# Substitutions in a minibinder against a Streptomyces oxidoreductase

The target is an NAD(P)H-dependent oxidoreductase from Streptomyces, possibly a single domain of the full protein. Its binding site consists of largely hydrophobic β-strands bordered by helices and loops.

Target sequence: MRSRPRQGGIGTLALVDQGHAVSIEVVELRALVGDVANQFVTGFAPPRLAAAIDAVTGSDGLIAVTPVFTASYSGLFKSFFDVIAPDALTGQPVLVAATGGTARHSLVLEHALRPLFAYLRAAVVPTAVYAASEDWGSGGDEYTDGLPARVRRAGGGLAALMAARPPRADPEDDVTALERQLADLRFD

Starting sequence of the 66-residue minibinder: MVESIRLKLGGEDYRLEIYEEREGDRTLTVVELFDPDGNVLFAVAFEASSDSSSGRRRRLRIIVAN

Predicted starting complex, target first:
């Protein structure tokens, strides 16, 4: 891994300073397509979809990655957010990335994606990552000179938004603490 | 340690890598997305304290519309 040439390297990465461990989970929407369709029809999320929604709405930060389909974000991407309660992502830090578009689509994608997350009242990182922004040979300024600069700004933005909020409570941790308290009441 | 997930996005193979890297007494958790040519599309790093893990965890979720 570290043997691969990487522009920017670790020095371009954002840091969340403060002693909180990070738990990372990937939600692949392709695996949930049928469940989303079922919820559209029945009004109830099947268990896997319900778990994915809980994981997303209970998180401290999101990275949302969509391909470019039909000059916009994918229909599956939109459909997943359609089944989340409208206020569940209020204030949520979100970094948006789009892949497979052309440079001419970057502004259109920016204008398509931001109203979605604005409606959800999420805290969207101002710098988004679009694959078509790899037009590095034209660059004369700092904002278009290379992928590493865009990567640094996007990652730094997400980390800053996450650091500004306390971690969400984990209901599982509360149950475990209660179990320990009950165990401490044993007669010795 | 290192988790590498191949993602089909728009018919192309992207790769999401999640790994830990030590820098002195600090541990960084790194998330990187690579395009099919191996270029980094984004990278985010989180510094965990070397203290005990008694604090609350920050939960990052990565949604991929593959």

The binder's fifth strand, residues 58 to 64, lies between two target segments, forming backbone hydrogen bonds along Ala21 to Leu29 on one side and Asp60 to Val65 on the other. All structures, and all gains, losses and neutral effects, are computational estimates rather than measurements. Each trial modifies the working design, the best one so far, and is compared with it.

## Trial 1: A65Q

The A65Q variant's predicted grip on the target is looser than before. Binder Ala65, just past the fifth strand, hydrogen-bonds to the backbone of target Val65 and rests against target Phe77. Glutamine gives up both contacts and reaches target Pro67, Ser74 and Leu76 instead. The longer polar side chain probably fits poorly where the strand pairing ends, and alanine is retained.

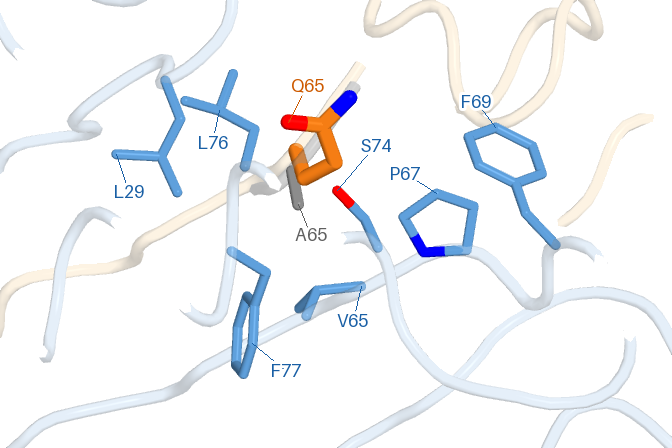
A65Q near target Val65, Ser74 and Phe77, with the old side chain gray, the new one orange and target residues blue. Throughout, dashed lines are the polar contacts of just the one model drawn; the text goes by what most predictions agree on, which may be fewer bonds.

## Trial 2: R58K

What R58K does is boost predicted binding. At the start of the fifth strand, both residues pair with target Ala21 and Ser23 and hydrogen-bond to the backbone of target Met162 and Arg165. Lysine stops packing against Met162 but adds hydrogen bonds to target Gln18 and contact with target Asp60 and Pro166. Its compact charged tip may fit among these loops better than arginine's broad one. R58K enters the working design.

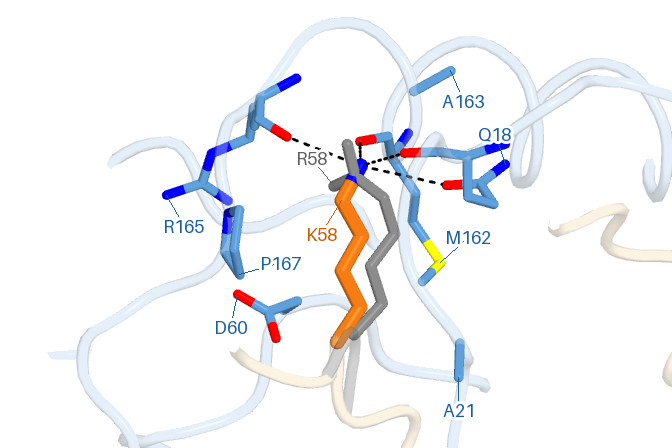
R58K with target Gln18, Asp60, Met162 and Arg165.

## Trial 3: I62H

The I62H variant is predicted to be a far worse binder than the working design. Binder Ile62, in the fifth strand, sits against target Ile24, Val26 and Ile63. The variant cannot be placed reliably on the target, so its contacts are unknown. A polar ring plausibly suits this aliphatic patch poorly, and isoleucine stays.

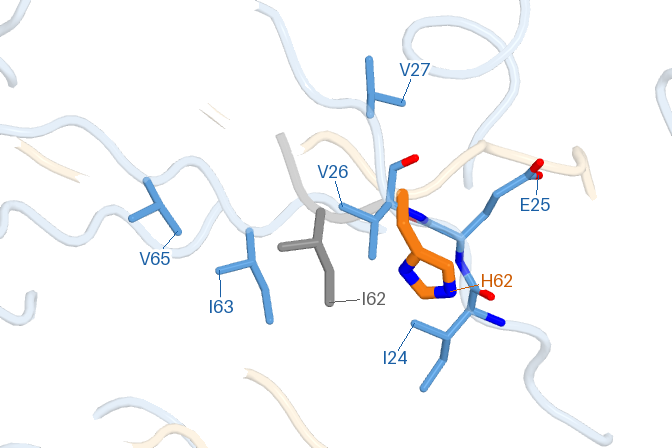
I62H laid onto the earlier design's pose, beside target Ile24, Val26 and Ile63.

## Trial 4: I63W

With I63W, the modelled grip is much looser. Binder Ile63 points from the other face of the fifth strand toward target Leu29, Val56, Leu62 and Phe81. Tryptophan preserves the backbone pairing but exchanges Leu62 and Phe81 for target Val27, Ala52 and Phe80. The pocket appears to need a particular size and shape as well as hydrophobicity. The substitution is dropped.

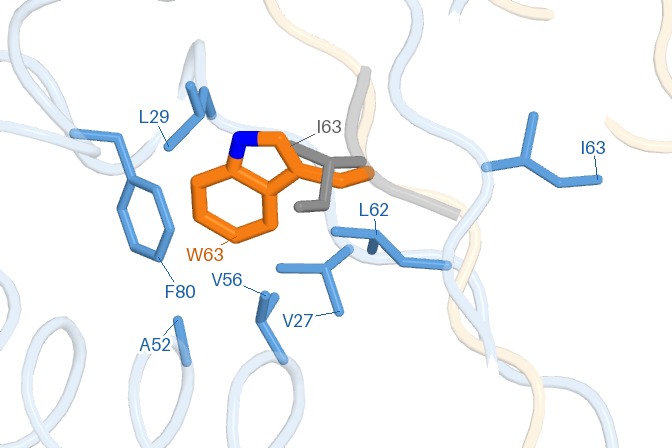
I63W among target Val27, Leu29, Ala52, Val56 and Phe80.

## Trial 5: N66E

The effect of N66E is to reduce predicted binding. The binder's terminal Asn66 hydrogen-bonds to target Glu28 and the backbone of target Arg30, whereas glutamate only lies against target Phe69. Repulsion from Glu28 may turn the new carboxylate away from the former partners. Asparagine is kept.

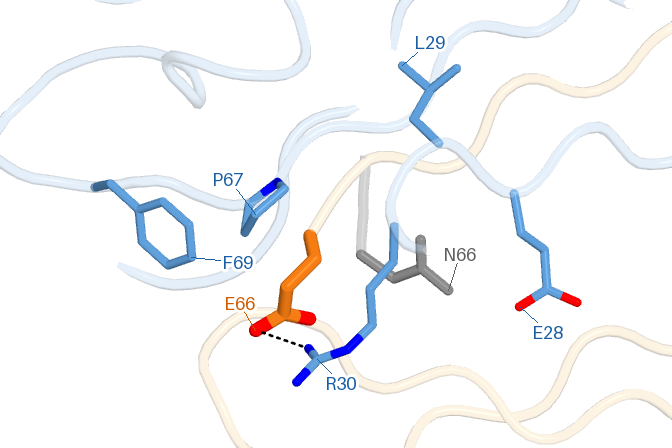
N66E with target Glu28, Arg30 and Phe69.

## Trial 6: L9H

Against this target, the L9H variant is expected to bind less well than the working design. Binder Leu9, in the first strand, contacts target Pro67. Histidine keeps that contact and adds target Phe69, but packing is lost elsewhere, including that of binder Phe42 against target Val65. The polar ring may unsettle the neighboring hydrophobic surface, and leucine remains.

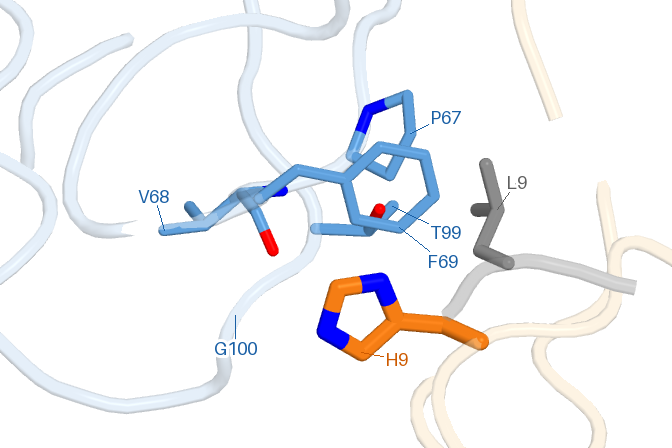
L9H near target Pro67 and Phe69, with the old binder laid onto the new pose.

## Trial 7: L41R

The L41R variant's computed hold on the target is far weaker. Binder Leu41, in the fourth strand, lies against target Ala131 and Trp136. Arginine retains both and adds a hydrogen bond to the Ala131 backbone. The likely cost is placing a charge in nonpolar surroundings, which that bond may not repay. Leucine is retained.

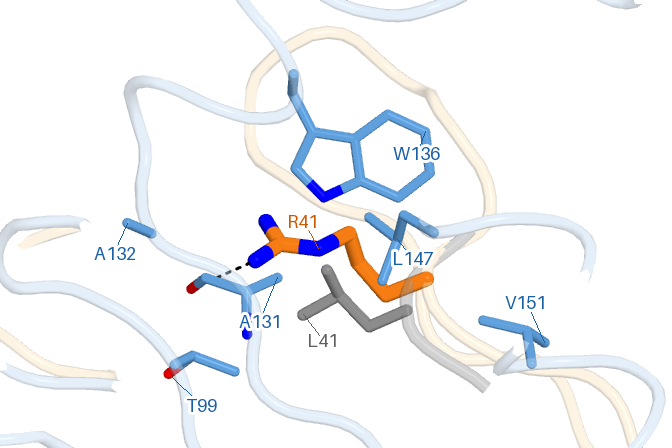
L41R with target Ala131, Trp136, Leu147 and Val151.

## Trial 8: F34L

F34L lowers predicted binding. Neither phenylalanine nor leucine at this third-strand position makes a persistent contact with the target, so direct contacts do not explain the result. Binder Thr29 and Val31 both lose contact with target Ile24, suggesting that the ring may support the binder's own sheet. Phenylalanine stays.

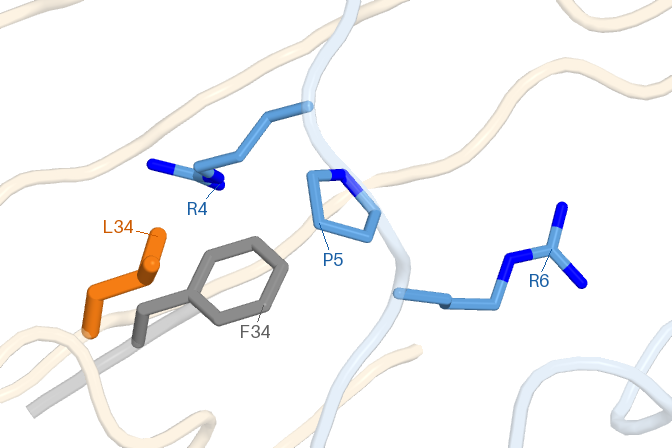
F34L with target Arg4, Pro5 and Arg6.

## Trial 9: R56E

The R56E variant is predicted to be about as good a binder as the working design. Binder Arg56, in the loop before the fifth strand, touches target Pro167 and hydrogen-bonds through its backbone to target His20. Glutamate only grazes them. Tolerance of a charge reversal suggests that these contacts contribute little, but the substitution is not carried forward.

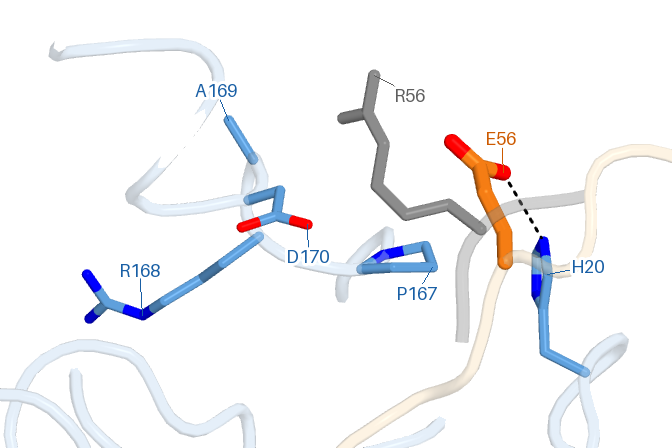
R56E beside target His20 and Pro167.

## Trial 10: Y14E

Y14E leaves the predicted grip much looser than before. Binder Tyr14, in the second strand, leans on target Thr99, which glutamate scarcely reaches. Binder Phe46 also loses contact with target Gln18 and Ala159. Exchanging a broad ring for a charged group probably removes packing that new contacts elsewhere cannot replace. Tyrosine is kept.

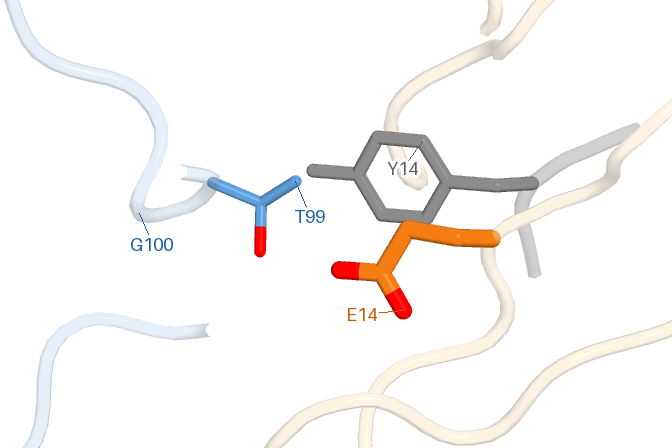
Y14E beside target Thr99 and Gly100.

## Trial 11: R57T

What R57T does is sharply reduce computed binding. Binder Arg57, just before the fifth strand, contacts target Ala21, and threonine extends this to target Val22 and Ser23. However, binder Glu47 and Lys58 lose hydrogen bonds to the backbone of target Gln18. Disturbing that loop may outweigh the extra packing, although the contacts do not clearly explain so large a drop. Arginine remains.

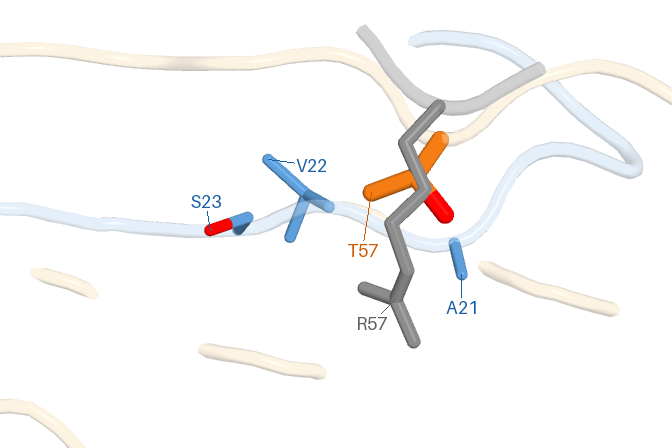
R57T along target Ala21, Val22 and Ser23.

## Trial 12: I18P

The I18P variant is modelled as a far poorer binder than the working design. Binder Ile18, in the second strand, meets target Ile24, while proline makes no lasting target contact. Proline lacks an amide hydrogen and probably distorts the sheet, consistent with binder Ala43 and Ala45 also losing contact with target Leu13. The substitution is discarded.

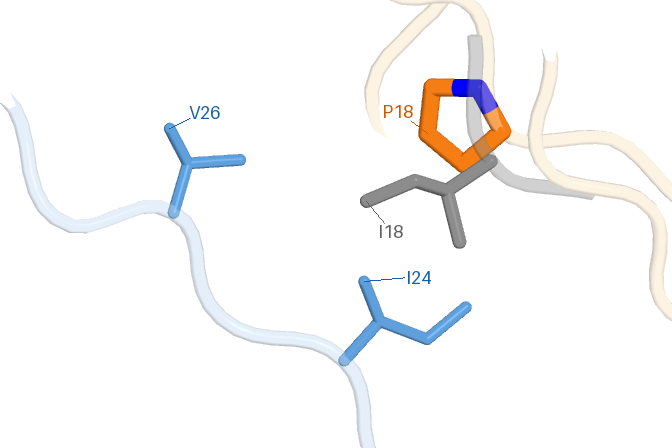
I18P near target Ile24 and Val26.

## Trial 13: R59K

The R59K variant's predicted grip is tighter than before. At this fifth-strand position, both residues touch target Ser59 and pair with the backbone of target Asp60 and Gly61. Lysine adds a salt bridge to target Asp170. Since the charge is unchanged, the gain plausibly comes from placing it better. R59K joins R58K in the working design.

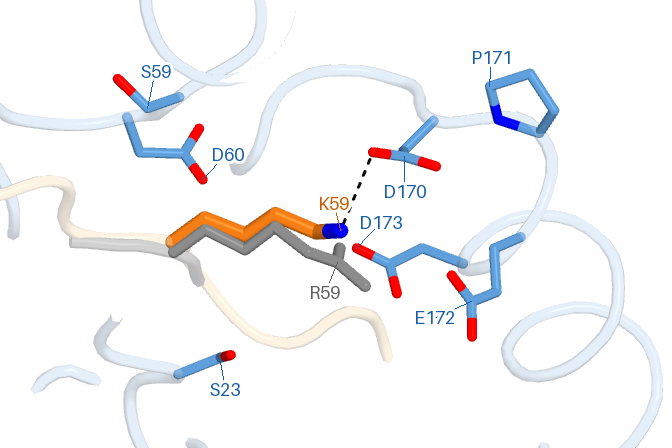
R59K with target Ser59, Asp60 and Asp170.

## Trial 14: V31I and L60F

Together, V31I and L60F greatly reduce predicted binding. Binder Val31, in the third strand, rests on target Ile24, which isoleucine only brushes. In the fifth strand, phenylalanine keeps the backbone pairing of binder Leu60 but trades target Leu62 for Leu158, and the binder shifts on the target. Enlarging two residues that both meet Ile24 may crowd the interface, but their effects cannot be separated. Neither is kept.

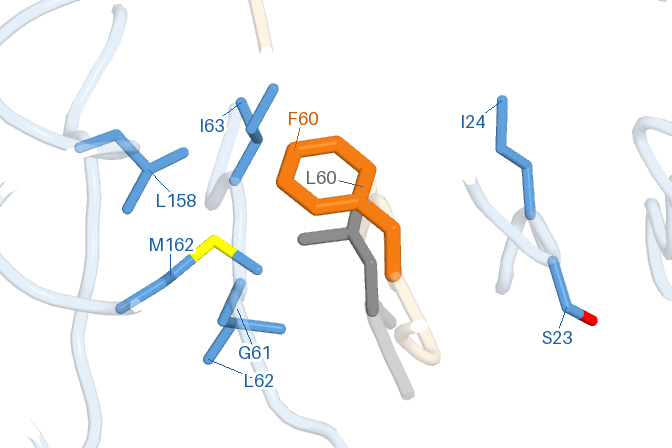
L60F among target Ile24, Leu62, Leu158 and Met162.

## Trial 15: T29Q

The T29Q variant is expected to be a worse binder than the working design. Binder Thr29, in the third strand, contacts target Ile24. Glutamine reaches target Ala21 and Val22 instead, hydrogen-bonding to the latter's backbone. That bond may be worth less than the packing and strand preference of β-branched threonine, which is retained.

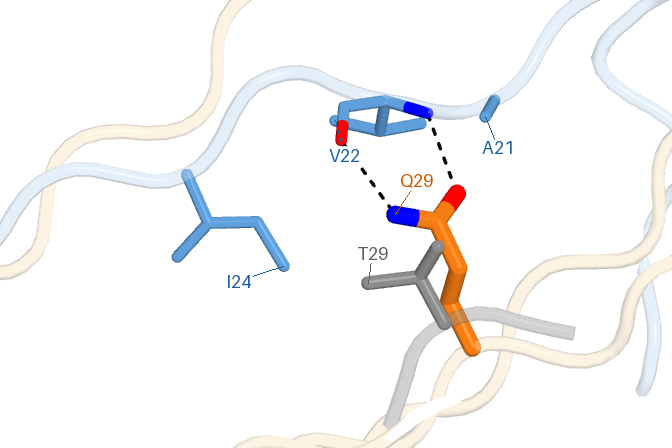
T29Q with target Ala21, Val22 and Ile24.

## Trial 16: V30A and D35N

With V30A and D35N, the computed grip tightens. Binder Val30, in the third strand, only skims target Arg6 and Leu13, and alanine is similarly marginal against target Ile24. In the following loop, binder Asp35 has no stable target contact, whereas asparagine settles against target Trp136. Elsewhere, binder Leu9 gains contact with target Thr99, binder Tyr14 hydrogen-bonds to that threonine, and binder Leu41 reaches target Ala97. A neutral amide may suit the tryptophan surface better than a carboxylate, but neither substitution is tested alone. Both are carried forward.

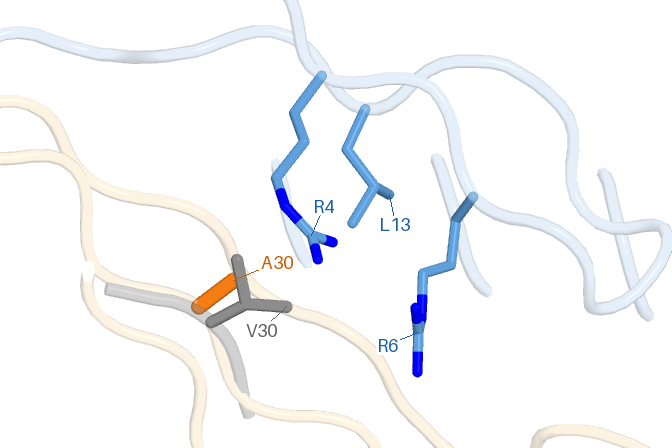
V30A with target Arg4, Arg6 and Leu13.

## The design with V30A, D35N, R58K and R59K

The best design overall carries these four substitutions. It is predicted to bind far better than the starting design, and its interface is modelled with confidence.

Final sequence: MVESIRLKLGGEDYRLEIYEEREGDRTLTAVELFNPDGNVLFAVAFEASSDSSSGRRKKLRIIVAN

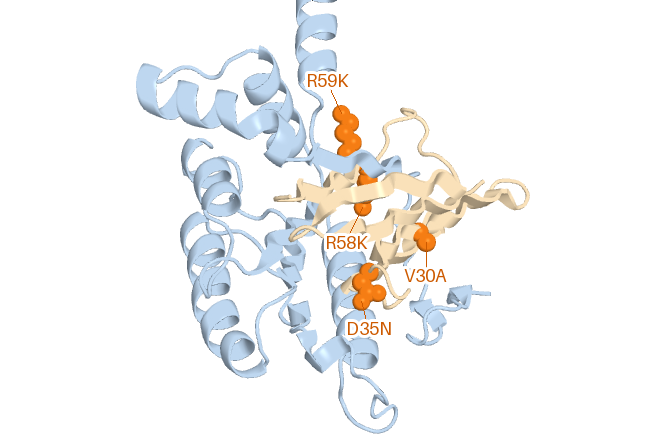
The final complex, with the target pale blue, the binder pale orange and the side chains that differ from the start as orange spheres.

## What the target favors in a binder

The predictions favor a binder strand paired with the target along both edges, with aliphatic Leu60, Ile62 and Ile63 filling the hydrophobic surfaces beside it. Lysine is preferred to arginine at binder positions 58 and 59, near target Gln18 and Asp170 respectively. At the other end, the binder's small Ala65 and neutral, hydrogen-bonding Asn66 fare better than the longer replacements tried.

Around this strand, the predictions favor keeping binder Leu9, Tyr14, Ile18, Thr29 and Leu41 for packing, along with Phe34 and Arg57, whose roles are less clear. Binder Ala30 and Asn35 are favored as a pair, and position 56 tolerates either charge.

They disfavor histidine at binder positions 9 and 62, charge at 14 and 41, proline in the second strand, and extra bulk at 63 or at 31 and 60 together. Several variants gain a hydrogen bond or packing contact yet lose predicted affinity, so each new contact needs weighing against the packing and backbone pairing it displaces.